Scientist: What surface of the target does this minibinder cover?

Colleague: An exposed strand edge and its flanking helices, on an AAA domain protein from Leptospira interrogans. All structures and outcomes here are predicted, not measured.

Scientist: The target sequence is MIVVSIANQKGGEGKTTTSLNLSMGLARRGKKTLLVDIDPQANSTGIFTNPESLEKSMHGVFNSRMTIKEIMIETRQPDLFLAPSKMNLAEVETLSGSSVDAPYILRDSLQGLEGIDFCIIDCPPSLSIFTINALVGSNYVLIPLQAEKFSVDGIVGLQQTITSIKKE

The starting binder is QARRERREVERFLRRLFRQAGRRRPFRVDFDDDDDEDPIYRLLLDADGRPVRAFTFPAEDVRLVLDDDDDDDGEWVREIIQALLNL

Modelled complex:
Amino acid sequence: MIVVSIANQKGGEGKTTTSLNLSMGLARRGKKTLLVDIDPQANSTGIFTNPESLEKSMHGVFNSRMTIKEIMIETRQPDLFLAPSKMNLAEVETLSGSSVDAPYILRDSLQGLEGIDFCIIDCPPSLSIFTINALVGSNYVLIPLQAEKFSVDGIVGLQQTITSIKKE
Amino acid sequence: QARRERREVERFLRRLFRQAGRRRPFRVDFDDDDDEDPIYRLLLDADGRPVRAFTFPAEDVRLVLDDDDDDDGEWVREIIQALLNL
Repeated sequence: MIVVSIANQKGGEGKTTTSLNLSMGLARRGKKTLLVDIDPQANSTGIFTNPESLEKSMHGVFNSRMTIKEIMIETRQPDLFLAPSKMNLAEVETLSGSSVDAPYILRDSLQGLEGIDFCIIDCPPSLSIFTINALVGSNYVLIPLQAEKFSVDGIVGLQQTITSIKKE
Repeated sequence: QARRERREVERFLRRLFRQAGRRRPFRVDFDDDDDEDPIYRLLLDADGRPVRAFTFPAEDVRLVLDDDDDDDGEWVREIIQALLNL
């Protein structure tokens, strides 16, 4: 399984669109693809379903009550699955920040998952614990850039975060 | 102003790949006469090192919810091709 996080440090414009188009494109090519939404705003989830109607979401994964397999749903696109988010995901950030295992929850949850060729992670627009989980669990990071919103400091900060994760 | 911003991004990306010891050419695929801003995507590996940069003319990127058209945008196709070759 190849895991790709879609992340930036400034203005989430293009992040969700990149996540959706890549996951759809991979699925259309017959690659079994999981789109993981870890943004409490749930913009990716909202494209497929009403987030507030869901009982199971990434909230259950990050609070260690559920597996990704238990919460993932099929989408209209064959070979595309969704691990959905909703607004209550923000509640877990305040509860999980003190655990030594908190950075590894998503990685560990993905390691038990079979039958998926690609995982695309739609990160929140900040360097929160959710973004840290995505970086720890990813083989690659894809950064959408617009010249208008470009920030050298934002890119360097993200690279430094990845480097720090690897040294620990 | 837009052209200056584009040159700043491209200068940064060229420097980033040079400092990482990568010889892979960074190709900019747009005309300087174009008034539209290009779309950039930077691919990093798990160590934070640059693997590839993508640049395309600005396009109206649509969400692919109910697509009767099997044709992806060129930028999506190029990124997927790169991922499949990893």

Is binding lost with proline in place of Leu65 and phenylalanine in place of Asp67?

Colleague: No, it's predicted to improve, making this the working design. Both sit in a binder loop. Pro65 trades target Ile47 for Leu20, Asn21 and Met24. Asp67 only grazed target Arg28, whereas Phe67 lies against Met24, Ile47, Phe48, Arg76 and Gln77. Covering this largely hydrophobic patch probably helps, though the substitutions can't be credited separately.

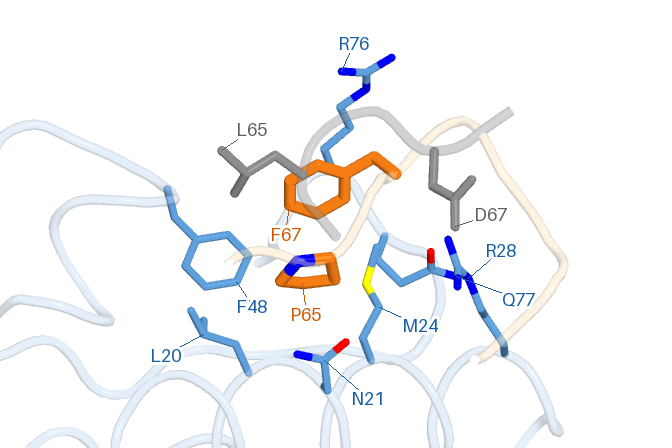
Pro65 and Phe67 near target Met24 and Phe48, with old side chains gray, new ones orange and target residues blue. In every panel, a dashed line is a polar contact in that particular model; the text follows the consensus of the predictions, so the two can differ.

Scientist: Does leucine in place of Arg41, with methionine in place of Leu42, make a better binder?

Colleague: No, a poorer one in the prediction, so both are dropped. On the binder's first strand, Leu41 still touches target Leu142 and Pro144 but cannot hydrogen-bond to Thr18. Met42 keeps its backbone bond to target Ile143 but loses the packing there. Either loss could matter.

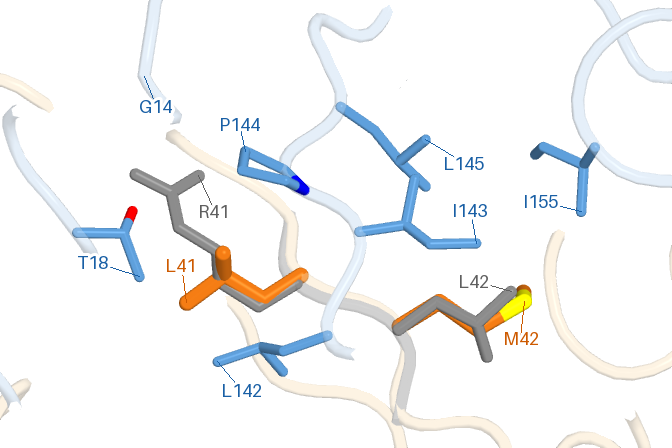
Leu41 and Met42 beside target Thr18, Leu142 and Ile143.

Scientist: Do glutamine in place of Glu8, alanine in place of Arg41 and phenylalanine in place of Leu63 weaken binding?

Colleague: No, it's computed as equivalent, and the working design stands. Positions 8 and 63 skim the target before and after. Ala41 retains only target Leu142, suggesting the Thr18 hydrogen bond is dispensable and the previous decline had another cause.

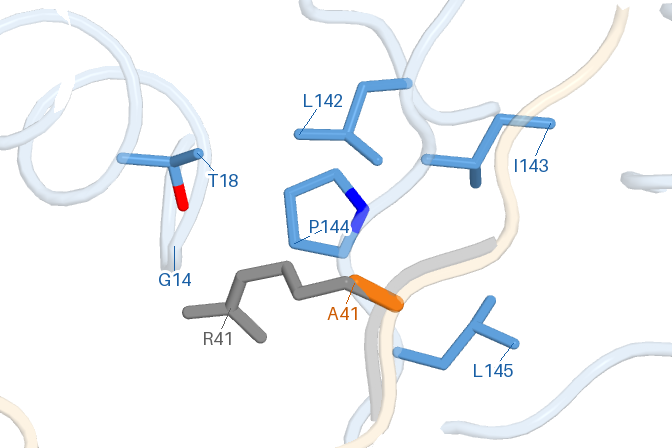
Alanine in place of Arg41 near target Thr18 and Leu142.

Scientist: Is affinity likely to rise or fall with lysine in place of Arg41 and arginine in place of Leu43?

Colleague: It's predicted to fall sharply, so neither is kept. The variant has no reliable docked arrangement from which to read contacts. Leu43 rested on target Tyr140 and Leu142, where a charge plausibly fits badly, but Lys41 may contribute.

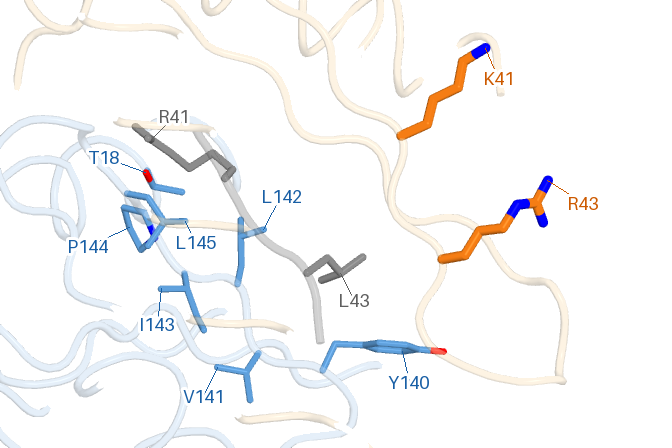
Lys41 and Arg43, overlaid on the working design's pose, near target Tyr140 and Leu142.

Scientist: Is binding lost with glutamine in place of Glu8, asparagine in place of Asp47 and leucine in place of Arg62?

Colleague: No, it's preserved in the model, and nothing is adopted. Gln8 now leans on target Phe150, while Asn47 and Leu62 give up backbone hydrogen bonds to target Thr163 and Asn21, respectively. Those bonds appear expendable.

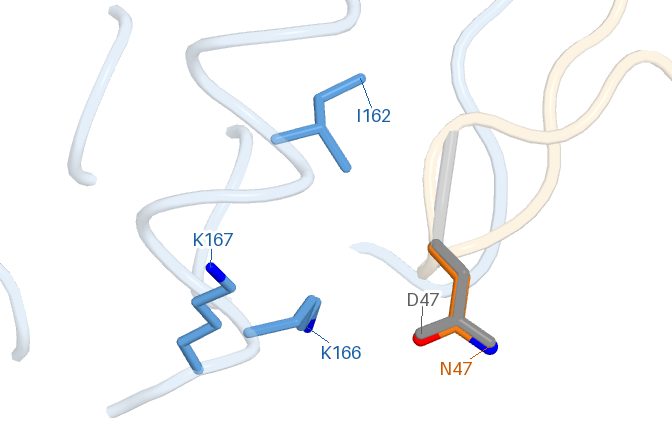
Asparagine in place of Asp47 near target Ile162 and Lys166.

Scientist: Does tyrosine in place of Glu5, with phenylalanine in place of Arg41, make a better binder?

Colleague: Yes, a better one by prediction, and it becomes the working design. Tyr5, in the first helix, keeps target Ala147 and Glu148 as neighbors while removing a negative charge beside that glutamate. Phe41 packs against target Thr18 instead of hydrogen-bonding, and retains Leu142 and Pro144. Its ring may fill this mostly nonpolar site better, but either substitution could be responsible.

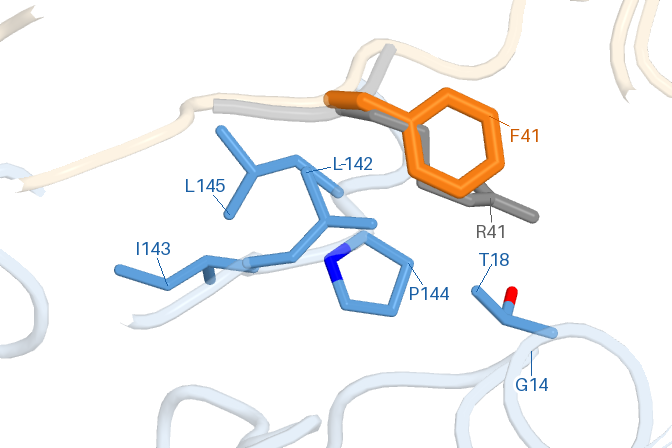
Phenylalanine in place of Arg41 beside target Thr18, Leu142 and Pro144.

Scientist: Do phenylalanine in place of Tyr40 and glutamate in place of Asp69 weaken binding?

Colleague: No, predicted binding is level, so the working design stays. Position 40 keeps its packing and backbone bond with target Leu145, and position 69 its backbone bond to target Arg28. Neither needs the original side chain.

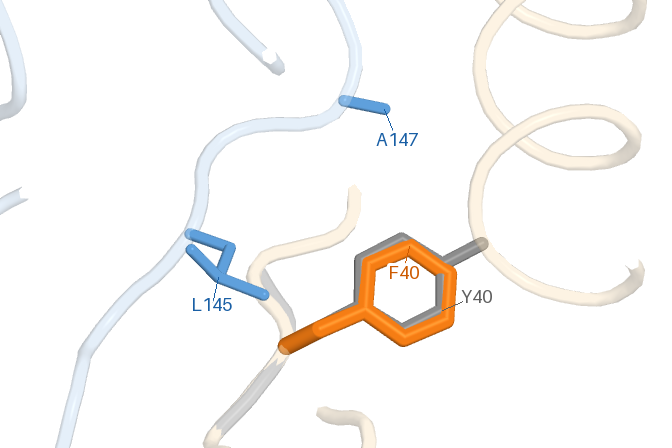
Phenylalanine in place of Tyr40 beside target Leu145.

Scientist: Assess arginine in place of Ala2, lysine in place of Leu63 and leucine in place of Val64.

Colleague: A gain in affinity is expected, and all three enter the working design. Ala2 had no stable contact, whereas Arg2 forms a salt bridge with target Glu148. Position 63 goes from brushing target Thr17 to a backbone hydrogen bond with Asn21, and Leu64 stays on target Ile47. Binder Asp70 also pairs with target Arg28. Better charge matching may help, though no substitution is isolated.

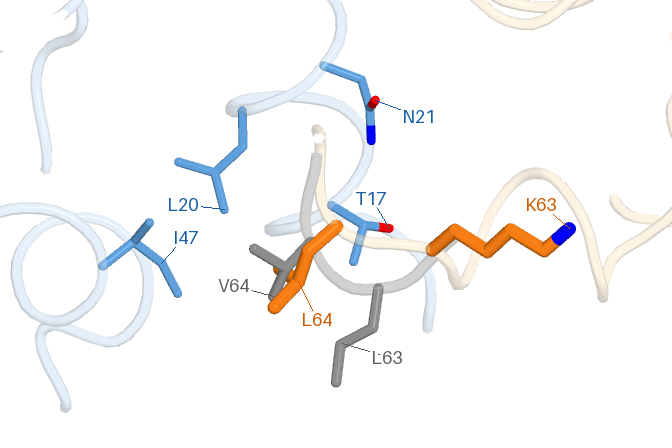
Lys63 and Leu64 near target Asn21 and Ile47.

Scientist: Is binding lost with glutamine in place of Phe12 and tyrosine in place of Ile80?

Colleague: Yes, predicted binding declines, and both are discarded. Gln12 keeps target Phe150 and Val152 but loses Ile155. In the last helix, Tyr80 leaves target Gly25 and reaches Lys31. A polar group on a hydrophobic patch, or a bulky ring between helices, could explain it.

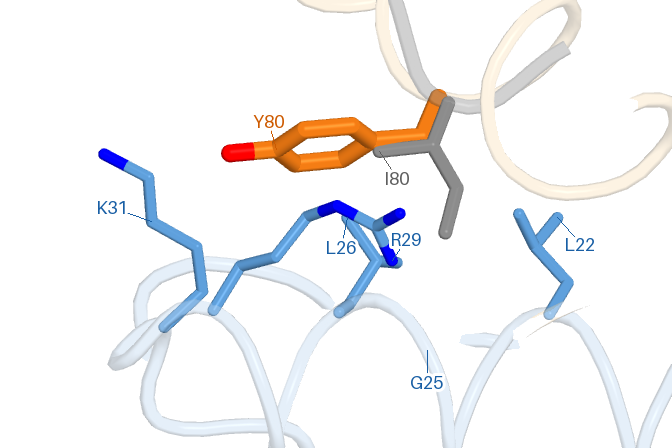
Tyrosine in place of Ile80 near target Gly25, Leu26, Arg29 and Lys31.

Scientist: Does isoleucine in place of Leu13, with leucine in place of Arg62, make a better binder?

Colleague: No, they're modelled as on par, and neither is retained. Position 13 has no lasting target contact either way. Leu62 turns a salt bridge with target Glu13 into simple packing, so that charge pair seems optional.

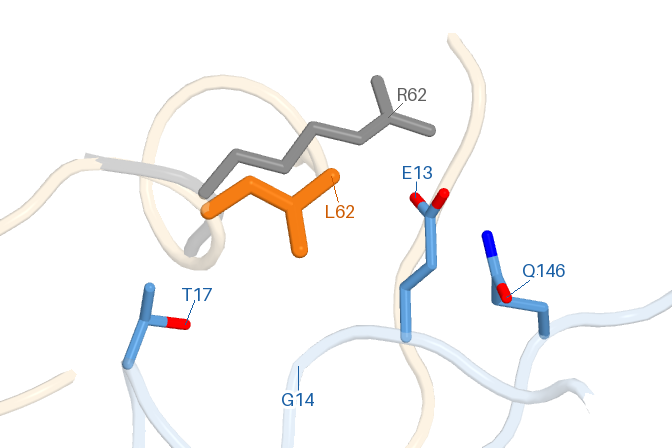
Leucine in place of Arg62 beside target Glu13.

Scientist: Do alanine in place of Asp69 and valine in place of Ile80 weaken binding?

Colleague: No, the prediction is equivalent, leaving the working design unchanged. Ala69 keeps the backbone bond to target Arg28. Val80 holds target Gly25, Leu26 and Arg29 and adds Leu22, so a smaller branched side chain apparently suffices.

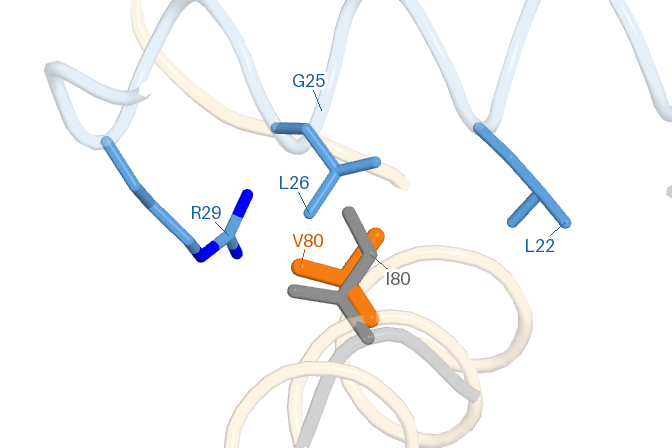
Valine in place of Ile80 against target Leu22, Gly25, Leu26 and Arg29.

Scientist: Is affinity likely to rise or fall with isoleucine in place of Leu13 and valine in place of Leu44?

Colleague: Likely neither by prediction, so they aren't carried forward. Ile13 again has no regular partner. Val44 shifts its packing from target Ile143 to Val141, preserving the backbone bond to Val141. Binder Arg2 loses its salt bridge without evident cost.

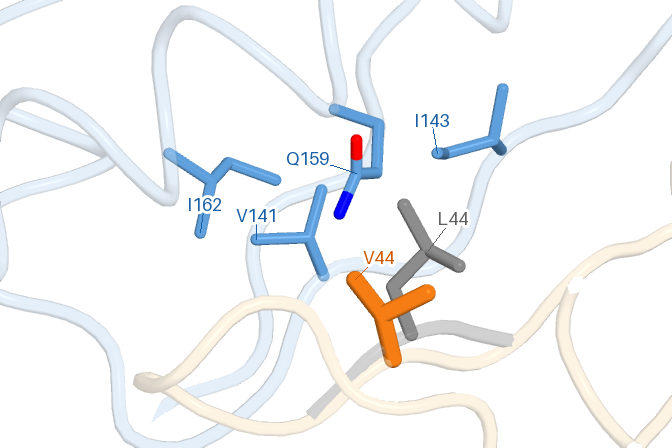
Valine in place of Leu44 near target Val141 and Ile143.

Scientist: Is binding lost with asparagine in place of Asp69 and arginine in place of Leu86?

Colleague: No, it's computed to hold, and the working design stands. Asn69 maintains the backbone bond to target Arg28. Arg86 rests on target Tyr140 as leucine did, perhaps because at the chain's end its charge can stay in water.

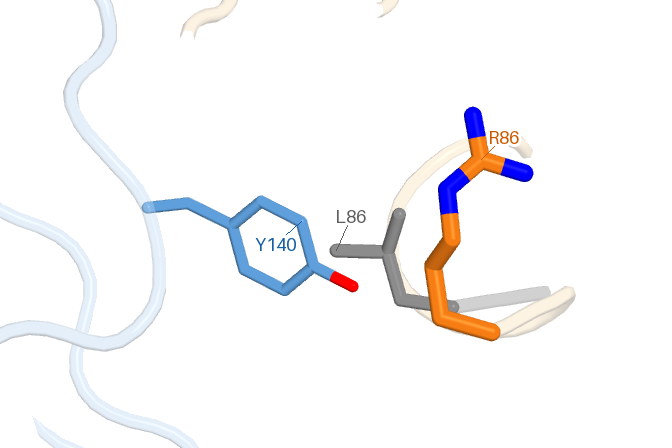
Arginine in place of Leu86 beside target Tyr140.

Scientist: Does tyrosine in place of Phe12, with valine in place of Gly48, make a better binder?

Colleague: No, they're predicted to match, so neither is taken up. Tyr12 keeps target Val152 and Ile155, trades Phe150 for Val156 and hydrogen-bonds to Gln159. Val48 exchanges a backbone bond to target Gln159 for packing on it and Ile162. These trades may cancel.

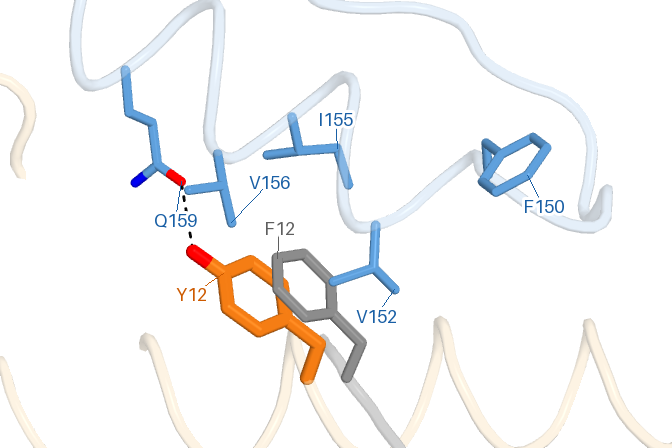
Tyrosine in place of Phe12 near target Val152, Ile155 and Gln159.

Scientist: Do glutamate in place of Asp47 and serine in place of Asp68 weaken binding?

Colleague: No, modelled binding is equivalent, and both are left out. Glu47 settles against target Lys166, which aspartate only brushed, while Ser68 loses the salt bridge to target Arg76. These loop charges seem to matter little.

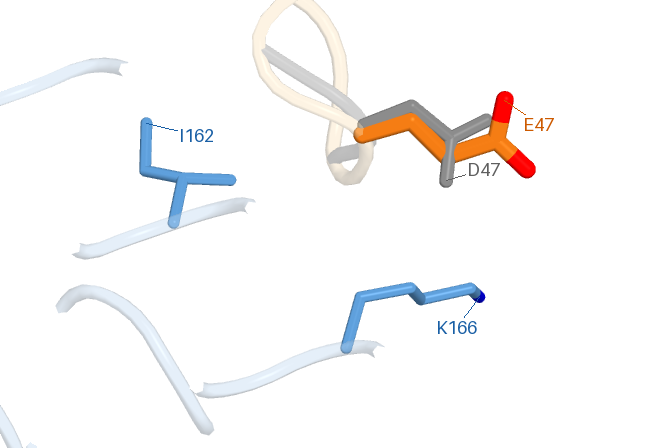
Glutamate in place of Asp47 near target Ile162 and Lys166.

Scientist: Which design is best overall?

Colleague: The working design, carrying Arg2, Tyr5, Phe41, Lys63, Leu64, Pro65 and Phe67. It's predicted to bind far better than the start, with a confidently modelled interface.

Its sequence is QRRRYRREVERFLRRLFRQAGRRRPFRVDFDDDDDEDPIYFLLLDADGRPVRAFTFPAEDVRKLPDFDDDDDGEWVREIIQALLNL

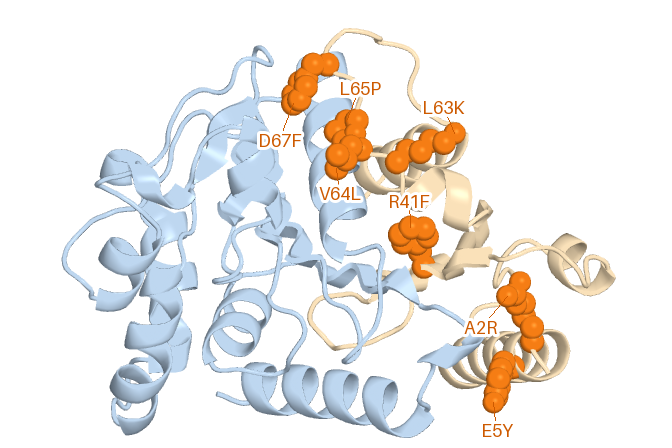
The final complex, with target pale blue, binder pale orange and side chains differing from the start as orange spheres.

Scientist: So what does this target want?

Colleague: The predictions favor a binder strand, positions 40 to 44, pairing with target Val141, Ile143 and Leu145, and carrying phenylalanine at 41 and leucine at 42 and 43. They favor Pro65 and Phe67 over the patch around target Met24, an aromatic ring at 12, and a compact branched side chain at 80. Near target Glu148, they lean toward tyrosine at 5 and arginine at 2, though individual peripheral salt bridges seem dispensable. They argue against charge at 43, methionine at 42, glutamine at 12 and tyrosine at 80, with the caution that each appears only alongside another substitution.